The target was a type II toxin-antitoxin system PemK/MazF family toxin from Synergistes jonesii.

Target sequence: MSPGDVCFGYFLQEEGEFFDKRPFLVLIAEPERVFAAKITTSPIRAYWGVRLNAGKQALSDGALQKESFINLSRVQWVRRSDIIRKIGTLKEDIYQSVLEKYKGL

Starting nanobody (VHH), numbered sequentially along the chain: QVQLVESGGGLVQAGGSLRLSCAASRRALSAPGMAWFRQAPGKEREFVAKIRWLDDVTTYGDSVKGRFTISRDNAEYLVYLQMDSLKPEDTAVYYCAAIVLGPGSTRPEDFHYWGQGTQVTVSS

The predicted pose of the binder on its target:
Amino acid sequence: MSPGDVCFGYFLQEEGEFFDKRPFLVLIAEPERVFAAKITTSPIRAYWGVRLNAGKQALSDGALQKESFINLSRVQWVRRSDIIRKIGTLKEDIYQSVLEKYKGL
Amino acid sequence: QVQLVESGGGLVQAGGSLRLSCAASRRALSAPGMAWFRQAPGKEREFVAKIRWLDDVTTYGDSVKGRFTISRDNAEYLVYLQMDSLKPEDTAVYYCAAIVLGPGSTRPEDFHYWGQGTQVTVSS
């Protein structure tokens, strides 16, 4: 797993104390964990969110089944053992714009 | 529930060193970074240091620059404050706090989660 990868796996649910299976964007990759931002199909306020088109438009590798949103207000460390699979990788220009937005929040 | 627990405080002579640790739950690690603050009796909380996870950018308060170092553990959910060349004016309760998403914040009101604090006492 590398920064910019979109993965599917267990992500801590904010309202409960259990994990939900969902996509997320890898921001930092470390040997045993990644730092990741939640991806959802629900629209997010523009200040926190980055919209991703369905299909292959946002990814250089792989595809999204639905229009999705990166929620930059919902980040966490995820164990590598909790990653089920890689969905794809953000196109470089999209990934860099996400990083620039995150650093400016 | 977010839980932050400080440890490593104690009594130390001026010129000495001490290392504080902050253990965070997974929900506290959902913040973009961590910070240390301190509060001496009768004073407002003072910013000490912060670290941002994304790029390990660190920021220090003027009174501790060059003497204190904030760092994180890559394998554990821990943040450290290494305090060197301690002075009696460093005597305070030290708190770790979770950073609100936002550039440059060093004000206490911009932090949502706080630990209970650990006492550091520097004798002359």
């Amino acid at each position: 797993m590398s920064p910019g990868d979109v993965c599917f796996g267990y992500f801590l649910q904010e309202e409960g104390e259990f994990f939900d299976k969902r996509p997320f964007l890898v921001l930092i990759a470390e040997p045993e964990r990644v730092f990741a931002a939640k991806i959802t199909t629900s629209p997010i306020r523009a200040y926190w969110g980055v919209r991703l088109n369905a299909g292959k438009q946002a990814l250089s590798d792989g595809a999204l089944q639905k229009e999705s949103f990166i929620n930059l207000s919902r980040v966490q460390w995820v164990r590598r053992s909790d990653i089920i699979r890689k969905i794809g990788t953000l196109k470089e220009d999209i990934y860099q714009s996400v990083l620039e937005k995150y650093k400016g929040l | 529930q977010v839980q932050l627990v400080e440890s490593g405080g104690g009594l130390v002579q001026a010129g000495g060193s001490l290392r504080l640790s902050c253990a965070a739950s997974r929900r506290a690690l959902s913040a973009p970074g961590m910070a240390w603050f301190r509060q001496a009796p009768g004073k407002e909380r003072e910013f000490v240091a912060k670290i941002r996870w994304l790029d390990d950018v660190t920021t220090y308060g003027d009174s501790v620059k060059g003497r204190f170092t904030i760092s994180r553990d890559n394998a554990e959910y821990l943040v450290y404050l290494q305090m060197d060349s301690l002075k009696p004016e460093d005597t305070a309760v030290y708190y770790c706090a979770a950073i609100v998403l936002g550039p440059g914040s060093t004000r206490p009101e911009d932090f949502h989660y706080w630990g209970q604090g650990t006492q550091v006492t520097v004798s002359s």

All structures and binding outcomes described here were computational predictions, and none was measured.

The first round combined S30N in CDR1 with D55E in CDR2 and gave a better predicted binder. Like the serine before it, Asn30 only grazed the target's Val75 and Gln76. Glu55, however, formed a salt bridge with the target's Lys103, which the shorter aspartate had scarcely reached. The binder's Arg52 also gained hydrogen bonds to the target backbone at Tyr102 and Leu105, and its Leu54 settled against the target's Ile28. The longer acid plausibly helped, although neither change was tested alone. Both were kept, and this design became the current lead.

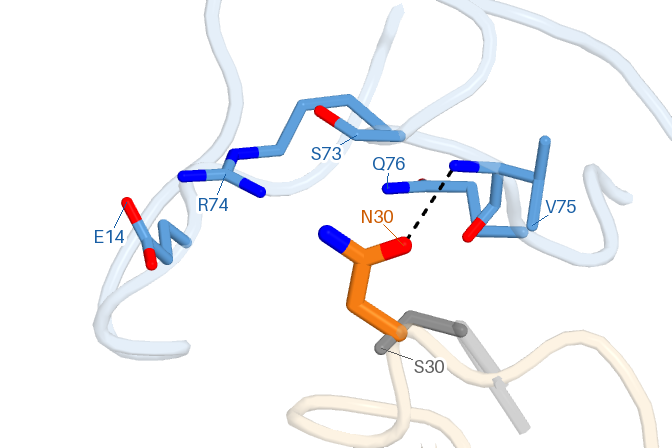
The S30N change near target residues Val75 and Gln76, with the old side chain in gray, the new one in orange and the target's residues in blue. These views use one predicted model apiece and draw its polar contacts as dashes; the text follows the consensus of the predictions, so the two can differ.

Round 2 introduced E55Y together with G102S and P103D in CDR3, a combination predicted to weaken binding greatly. No reliable binding pose emerged. Tyrosine could not supply the charge that had paired Glu55 with the target's Lys103, while the binder's Gly102 and Pro103 had made little or no contact. Either the lost charge or an altered loop shape could have been responsible.

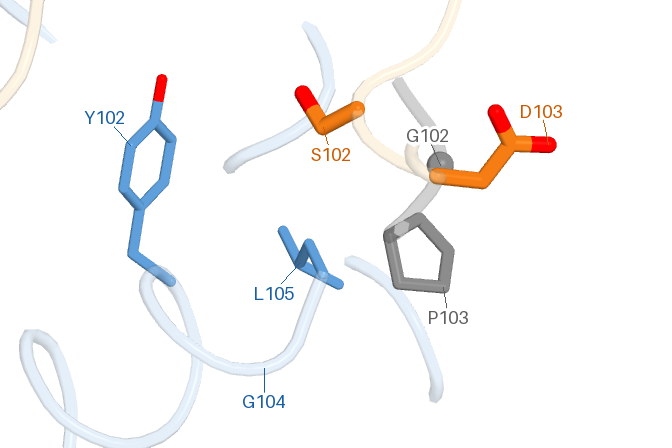
G102S and P103D, shown with target residues Tyr102, Gly104 and Leu105.

In round 3, L101G in CDR3 yielded a poorer predicted binder. Leu101 had rested against the target's Trp48, and glycine left no side chain to cover that ring. Lost hydrophobic contact was a possible cause, but the variant could not be placed with confidence.

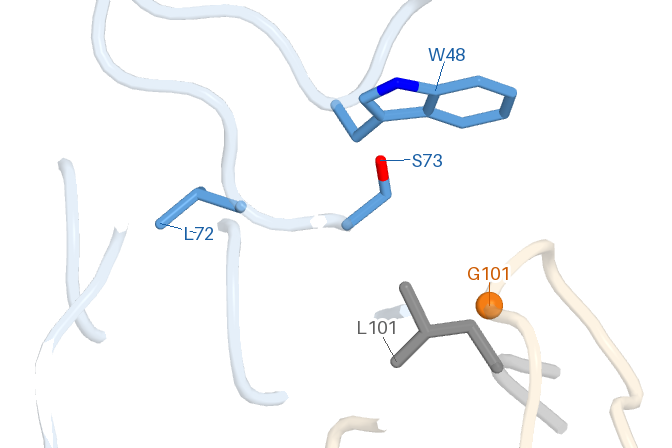
L101G, shown with target residues Trp48, Leu72 and Ser73.

Round 4 tested L54Y in CDR2, which was predicted to be highly damaging. Leu54 had lain against the target's Ile28 and Tyr102, whereas the tyrosine variant had no dependable pose. A branched aliphatic side chain may have fitted this largely hydrophobic patch more easily than a bulky, rigid ring.

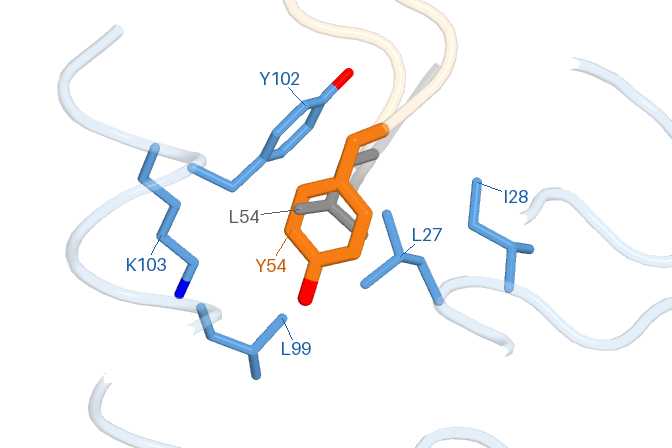
L54Y, shown with target residues Leu27, Ile28, Leu99, Tyr102 and Lys103.

L29F, made in CDR1 in round 5, was far inferior by the score. In the current lead, Leu29 only brushed the target's Gln76, and with phenylalanine the pose became uncertain. The result suggested that there was little room here for added bulk.

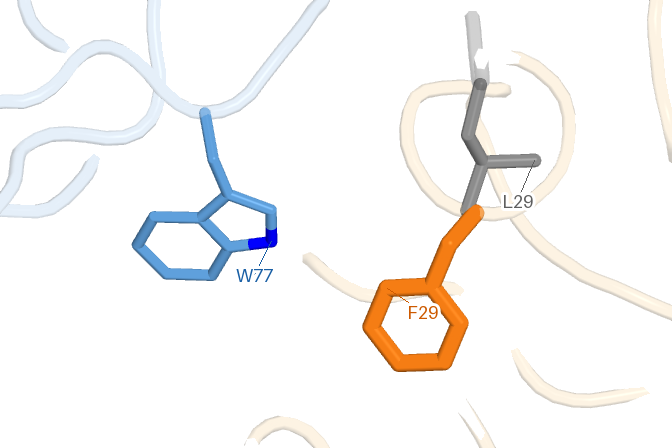
L29F beside the target's Trp77.

Round 6 changed the same residue with L29S and was predicted to strengthen binding greatly. Where leucine had made only a glancing contact, Ser29 hydrogen-bonded through its backbone to the target's Trp77, and the binder's Asn30 gained a hydrogen bond to the backbone of that tryptophan. The small side chain probably let CDR1 approach the target strand closely enough for these bonds, which require a precise distance and angle. Ser29 was carried forward in the current lead.

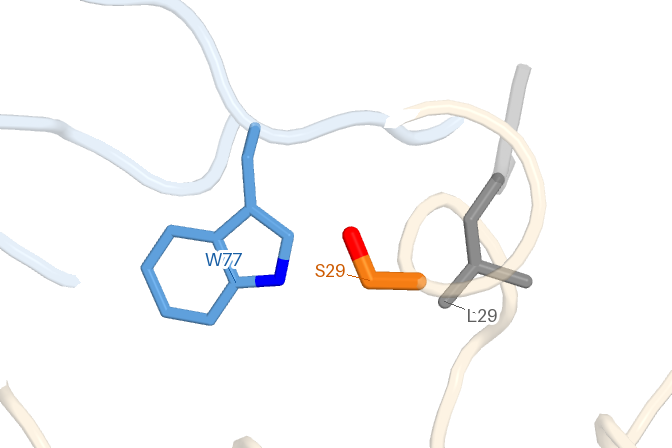
L29S beside the target's Trp77, with the old binder superimposed on the new pose.

Pairing S29P with E55D in round 7 produced a much poorer predicted binder, for which no credible pose was found. Proline lacks an amide hydrogen and restricts the main chain, so it may have disrupted the bond from position 29 to the target's Trp77. Aspartate also shortened the side chain that reached the target's Lys103, and the two effects could not be separated.

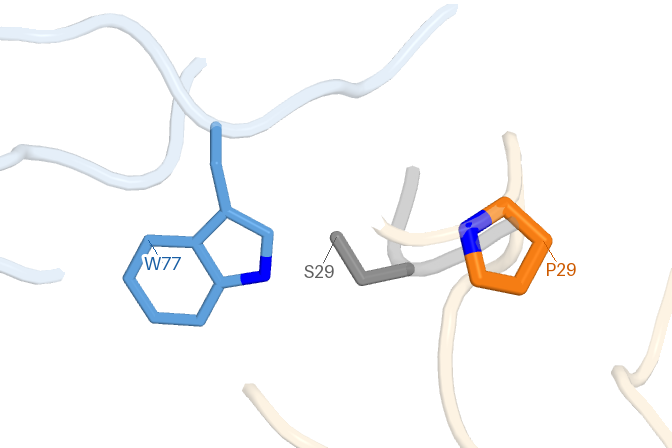
S29P beside the target's Trp77, with the variant superimposed on the earlier design's pose.

In round 8, L54K and P103Q together were predicted to be severely damaging. The binder's Pro103 had lacked a stable contact, whereas lysine replaced the leucine lying against the target's Ile28 and Tyr102. A positive charge on that hydrophobic surface, near the target's Lys103, was a likely liability, although the modelled complex was too uncertain to confirm it.

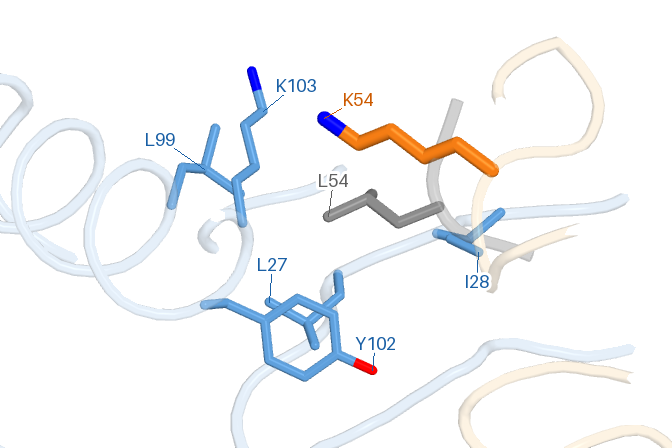
L54K among target residues Leu27, Ile28, Leu99, Tyr102 and Lys103, with the variant overlaid on the earlier design's pose.

Round 9 combined R26G and P32D in CDR1 with P103A, and the design was far inferior by the score. Glycine gave up Arg26's salt bridge to the target's Asp82 and its contact with the like-charged Arg79. Asp32 hydrogen-bonded to the target's Tyr102, which proline had only skimmed, and Ala103 lightly touched the target's Leu105. Meanwhile, the binder's Arg27 lost its bond to the target backbone at Gly16, and Ser29 and Asn30 lost theirs to the target's Trp77. This broad loosening of CDR1 apparently outweighed the gains.

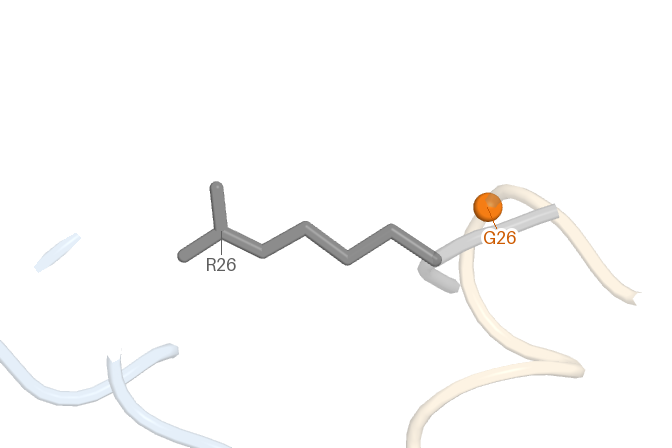
R26G, with the old binder superimposed on the new pose and no target residue near enough to be drawn.

P32A, R52Y and E55D, tried together in round 10, were predicted to weaken binding sharply. Ala32 kept proline's faint contacts with the target's Phe35, Val75 and Tyr102, and Asp55 still paired with the target's Lys103, so aspartate could make that bridge. Tyr52, however, did not replace the arginine's hydrogen bond to the backbone of the target's Tyr102, and Ser29 lost its bond to the target's Trp77. These losses offered the likeliest explanation, despite a new contact between the binder's Leu54 and the target's Lys103.

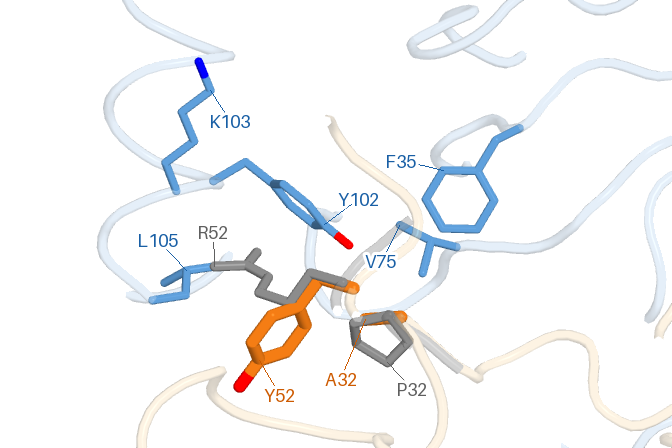
P32A and R52Y, shown with target residues Phe35, Val75, Tyr102, Lys103 and Leu105.

Round 11 paired S29V with L54F and gave a far poorer predicted binder. Phe54 covered more of the target than leucine had, adding Leu27, Leu99 and Lys103 to Ile28 and Tyr102. Val29, in contrast, merely grazed the target's Gln76 and Trp77 and lacked serine's backbone bond. The binder's Arg27 and Asn30 also lost hydrogen bonds, and Asn30 left the target's Gln76. Either change could have displaced CDR1, and wider hydrophobic coverage did not appear to compensate.

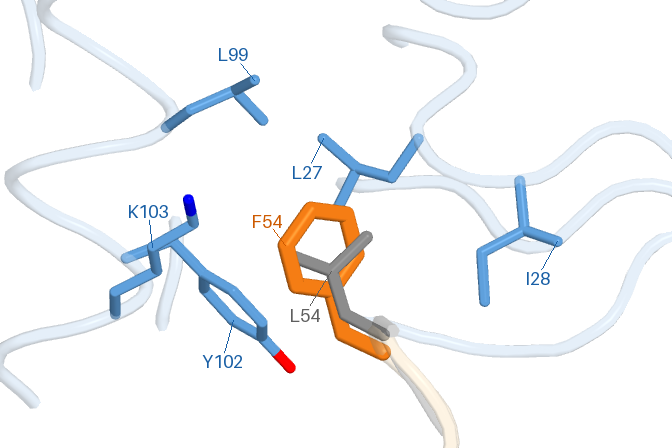
L54F, shown with target residues Leu27, Ile28, Leu99, Tyr102 and Lys103.

The combination of R26A, S29F and P103M in round 12 was predicted to be very damaging. No pose could be assigned with confidence. Alanine could not maintain the salt bridge to the target's Asp82, and phenylalanine put bulk where Ser29 had bonded to the target's Trp77, echoing round 5. The effect of replacing the binder's Pro103, which had no stable partner, remained unknown.

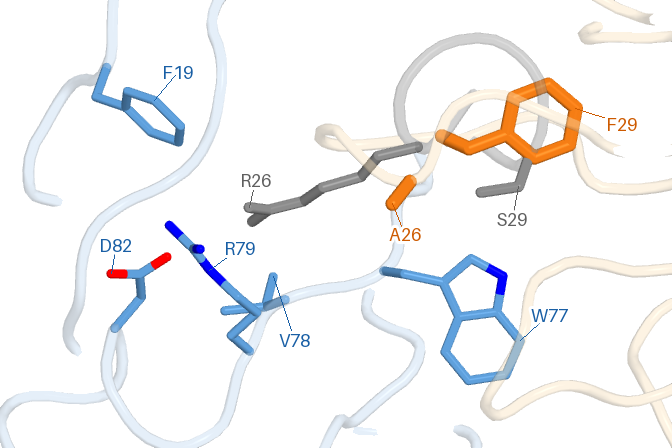
R26A and S29F near target residues Phe19, Trp77, Arg79 and Asp82, with the variant overlaid on the earlier design's pose.

Round 13 repeated L101G, now in the presence of Ser29, and it was again inferior by the score. This time neither leucine nor glycine held a persistent target contact, and the binder's Pro32 even gained one with the target's Val75. The contacts did not explain the decline.

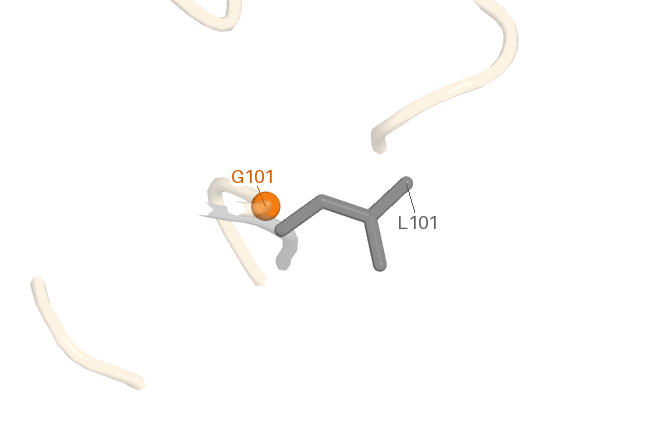
L101G, with no target residue close enough to be drawn.

In round 14, L101G was combined with G102L and H112K, all in CDR3, and the set was predicted to be advantageous. Leu102 lay against the target's Tyr47, whereas glycine there had only brushed the target's Leu105. Gly101 gained a faint contact with the target's Trp48, and neither histidine nor lysine at position 112 engaged the target steadily. Since L101G alone had been unfavorable, the benefit seemed to depend on its companions, perhaps because a flexible glycine let the adjacent leucine reach the tyrosine ring. All three changes entered the current lead.

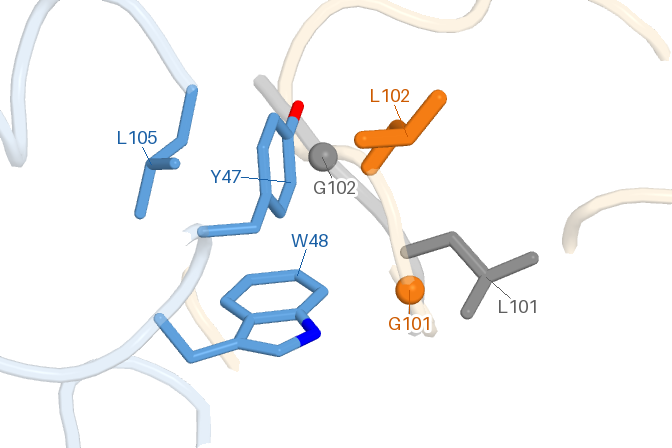
L101G and G102L, shown with target residues Tyr47, Trp48 and Leu105.

Round 15 brought together S29D, L102V and P103N, which were predicted to weaken binding substantially. Asp29 touched the target's Trp77 without serine's backbone bond, and the shorter Val102 no longer reached the target's Tyr47. Asn103 preserved the contact that proline by now made with the target's Leu105. The binder's Arg27 and Asn30 also lost bonds to the target backbone at Gln13, Glu14 and Trp77, so both loops may have contributed.

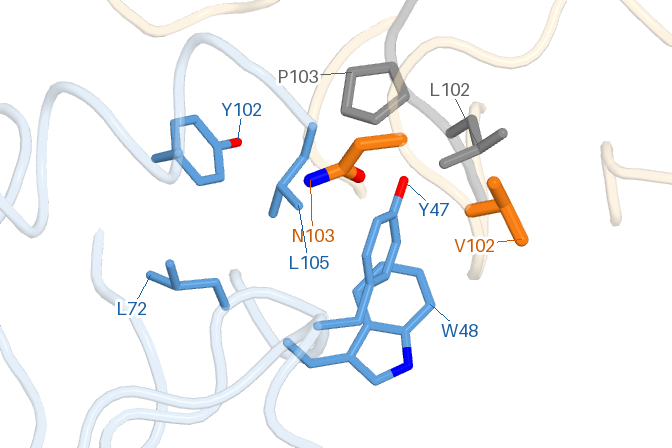
P103N and L102V, shown with target residues Tyr47, Trp48, Leu72, Tyr102 and Leu105.

P32A on its own, in round 16, made a poorer predicted binder. Proline had sat against the target's Val75, while alanine only skimmed Val75, Phe35 and Tyr102. Ser29 gained a bond between its backbone and that of the target's Trp77, but the binder's Arg26 lost its salt bridge to Asp82, and its Arg27 lost contacts with the target's Leu12 and Gln13. These distant effects suggested that the rigid proline helped to organize CDR1.

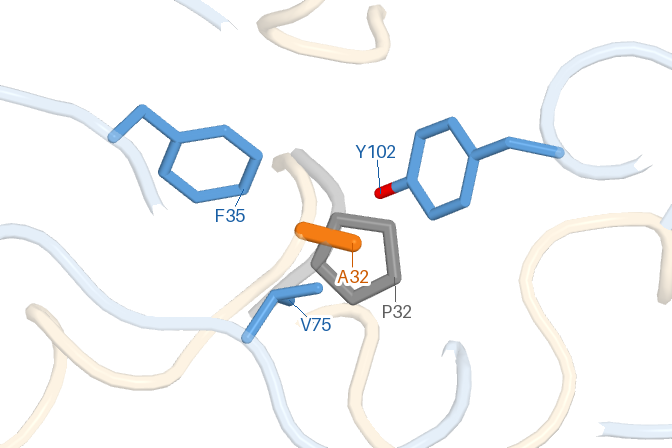
P32A, shown with target residues Phe35, Val75 and Tyr102.

With L102Y in round 17, the design was inferior by the score. The new tyrosine contacted the target's Tyr47 just as leucine had, while the binder's Arg27 lost its bond to the target backbone at Gln13. The larger ring may have shifted the binder, but the local contacts gave no clear reason.

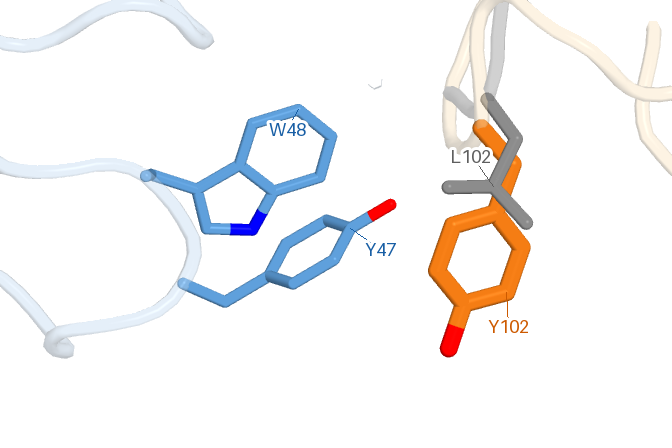
L102Y, shown with target residues Tyr47 and Trp48.

Round 18 joined R26G with P32F and was predicted to weaken binding. Phe32 extended proline's contact with the target's Val75 to Ser73 and Tyr102, but Gly26 abandoned the target's Phe19 and the salt bridge to Asp82. The binder's Arg27 moved onto Phe19, giving up the target's Leu12 and the backbone of Gln13 and Glu14. As in round 11, extra aromatic contact did not seem to offset lost polar bonds.

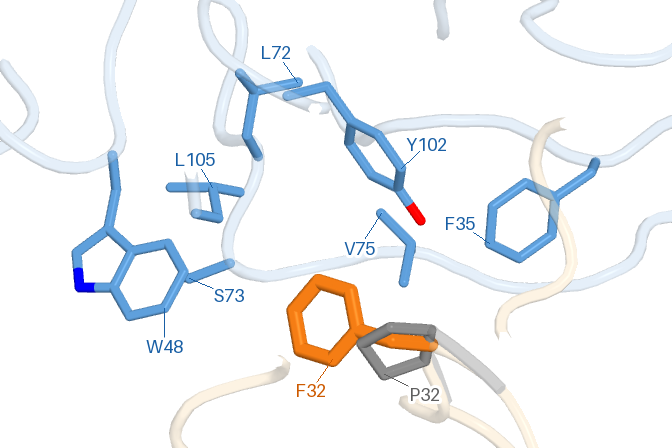
P32F, shown with target residues Phe35, Ser73, Val75 and Tyr102.

The best design overall was therefore that of round 14, carrying L29S, S30N, D55E, L101G, G102L and H112K. It had a confidently modelled interface and was a far better predicted binder than the starting nanobody.

Final sequence: QVQLVESGGGLVQAGGSLRLSCAASRRASNAPGMAWFRQAPGKEREFVAKIRWLEDVTTYGDSVKGRFTISRDNAEYLVYLQMDSLKPEDTAVYYCAAIVGLPGSTRPEDFKYWGQGTQVTVSS

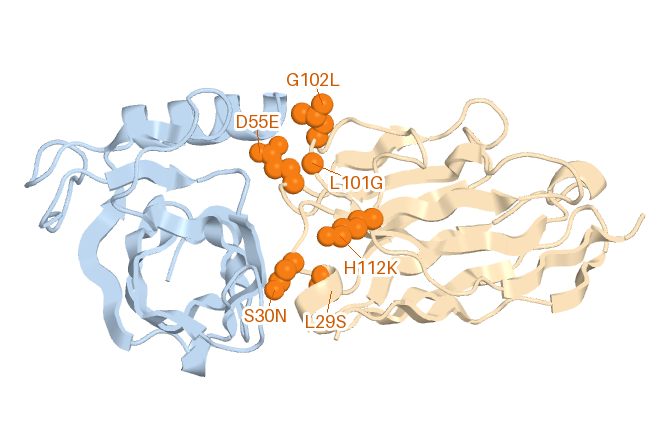
The whole final complex, with the target in pale blue, the binder in pale orange and the side chains that differ from the start as orange spheres.

Taken together, the predictions favored a CDR1 held closely against the target. This called for a small serine at binder position 29 and asparagine at 30, both hydrogen-bonding to the target's Trp77, and proline at 32 against its Val75. They also favored arginines at 26 and 27, the first pairing with the target's Asp82 and the second bonding to its backbone at Gln13, Glu14 and Gly16.

In CDR2, the preferred residues were arginine at 52 for the target backbone at Tyr102 and Lys103, leucine at 54 for the patch around Ile28 and Tyr102, and glutamate at 55 for Lys103. In CDR3, leucine at 102, accompanied by Gly101 and Lys112, met the target's Tyr47, and proline at 103 met its Leu105. The binder's Trp53 covered the target's Phe35 and Trp77, its Arg72 paired with the target's Glu30, and its Asp73, Asn74 and Tyr77 engaged the target's Arg33, although none of these positions was varied.

The predictions argued against bulky side chains at binder position 29, tyrosine at 54 or 102, alanine at 32, and glycine at 101 on its own. Removing Arg26 or Arg52, or placing lysine or phenylalanine at 54, was disfavored only in combination with other changes. More generally, they favored preserving the CDR1 hydrogen bonds over adding aromatic contact.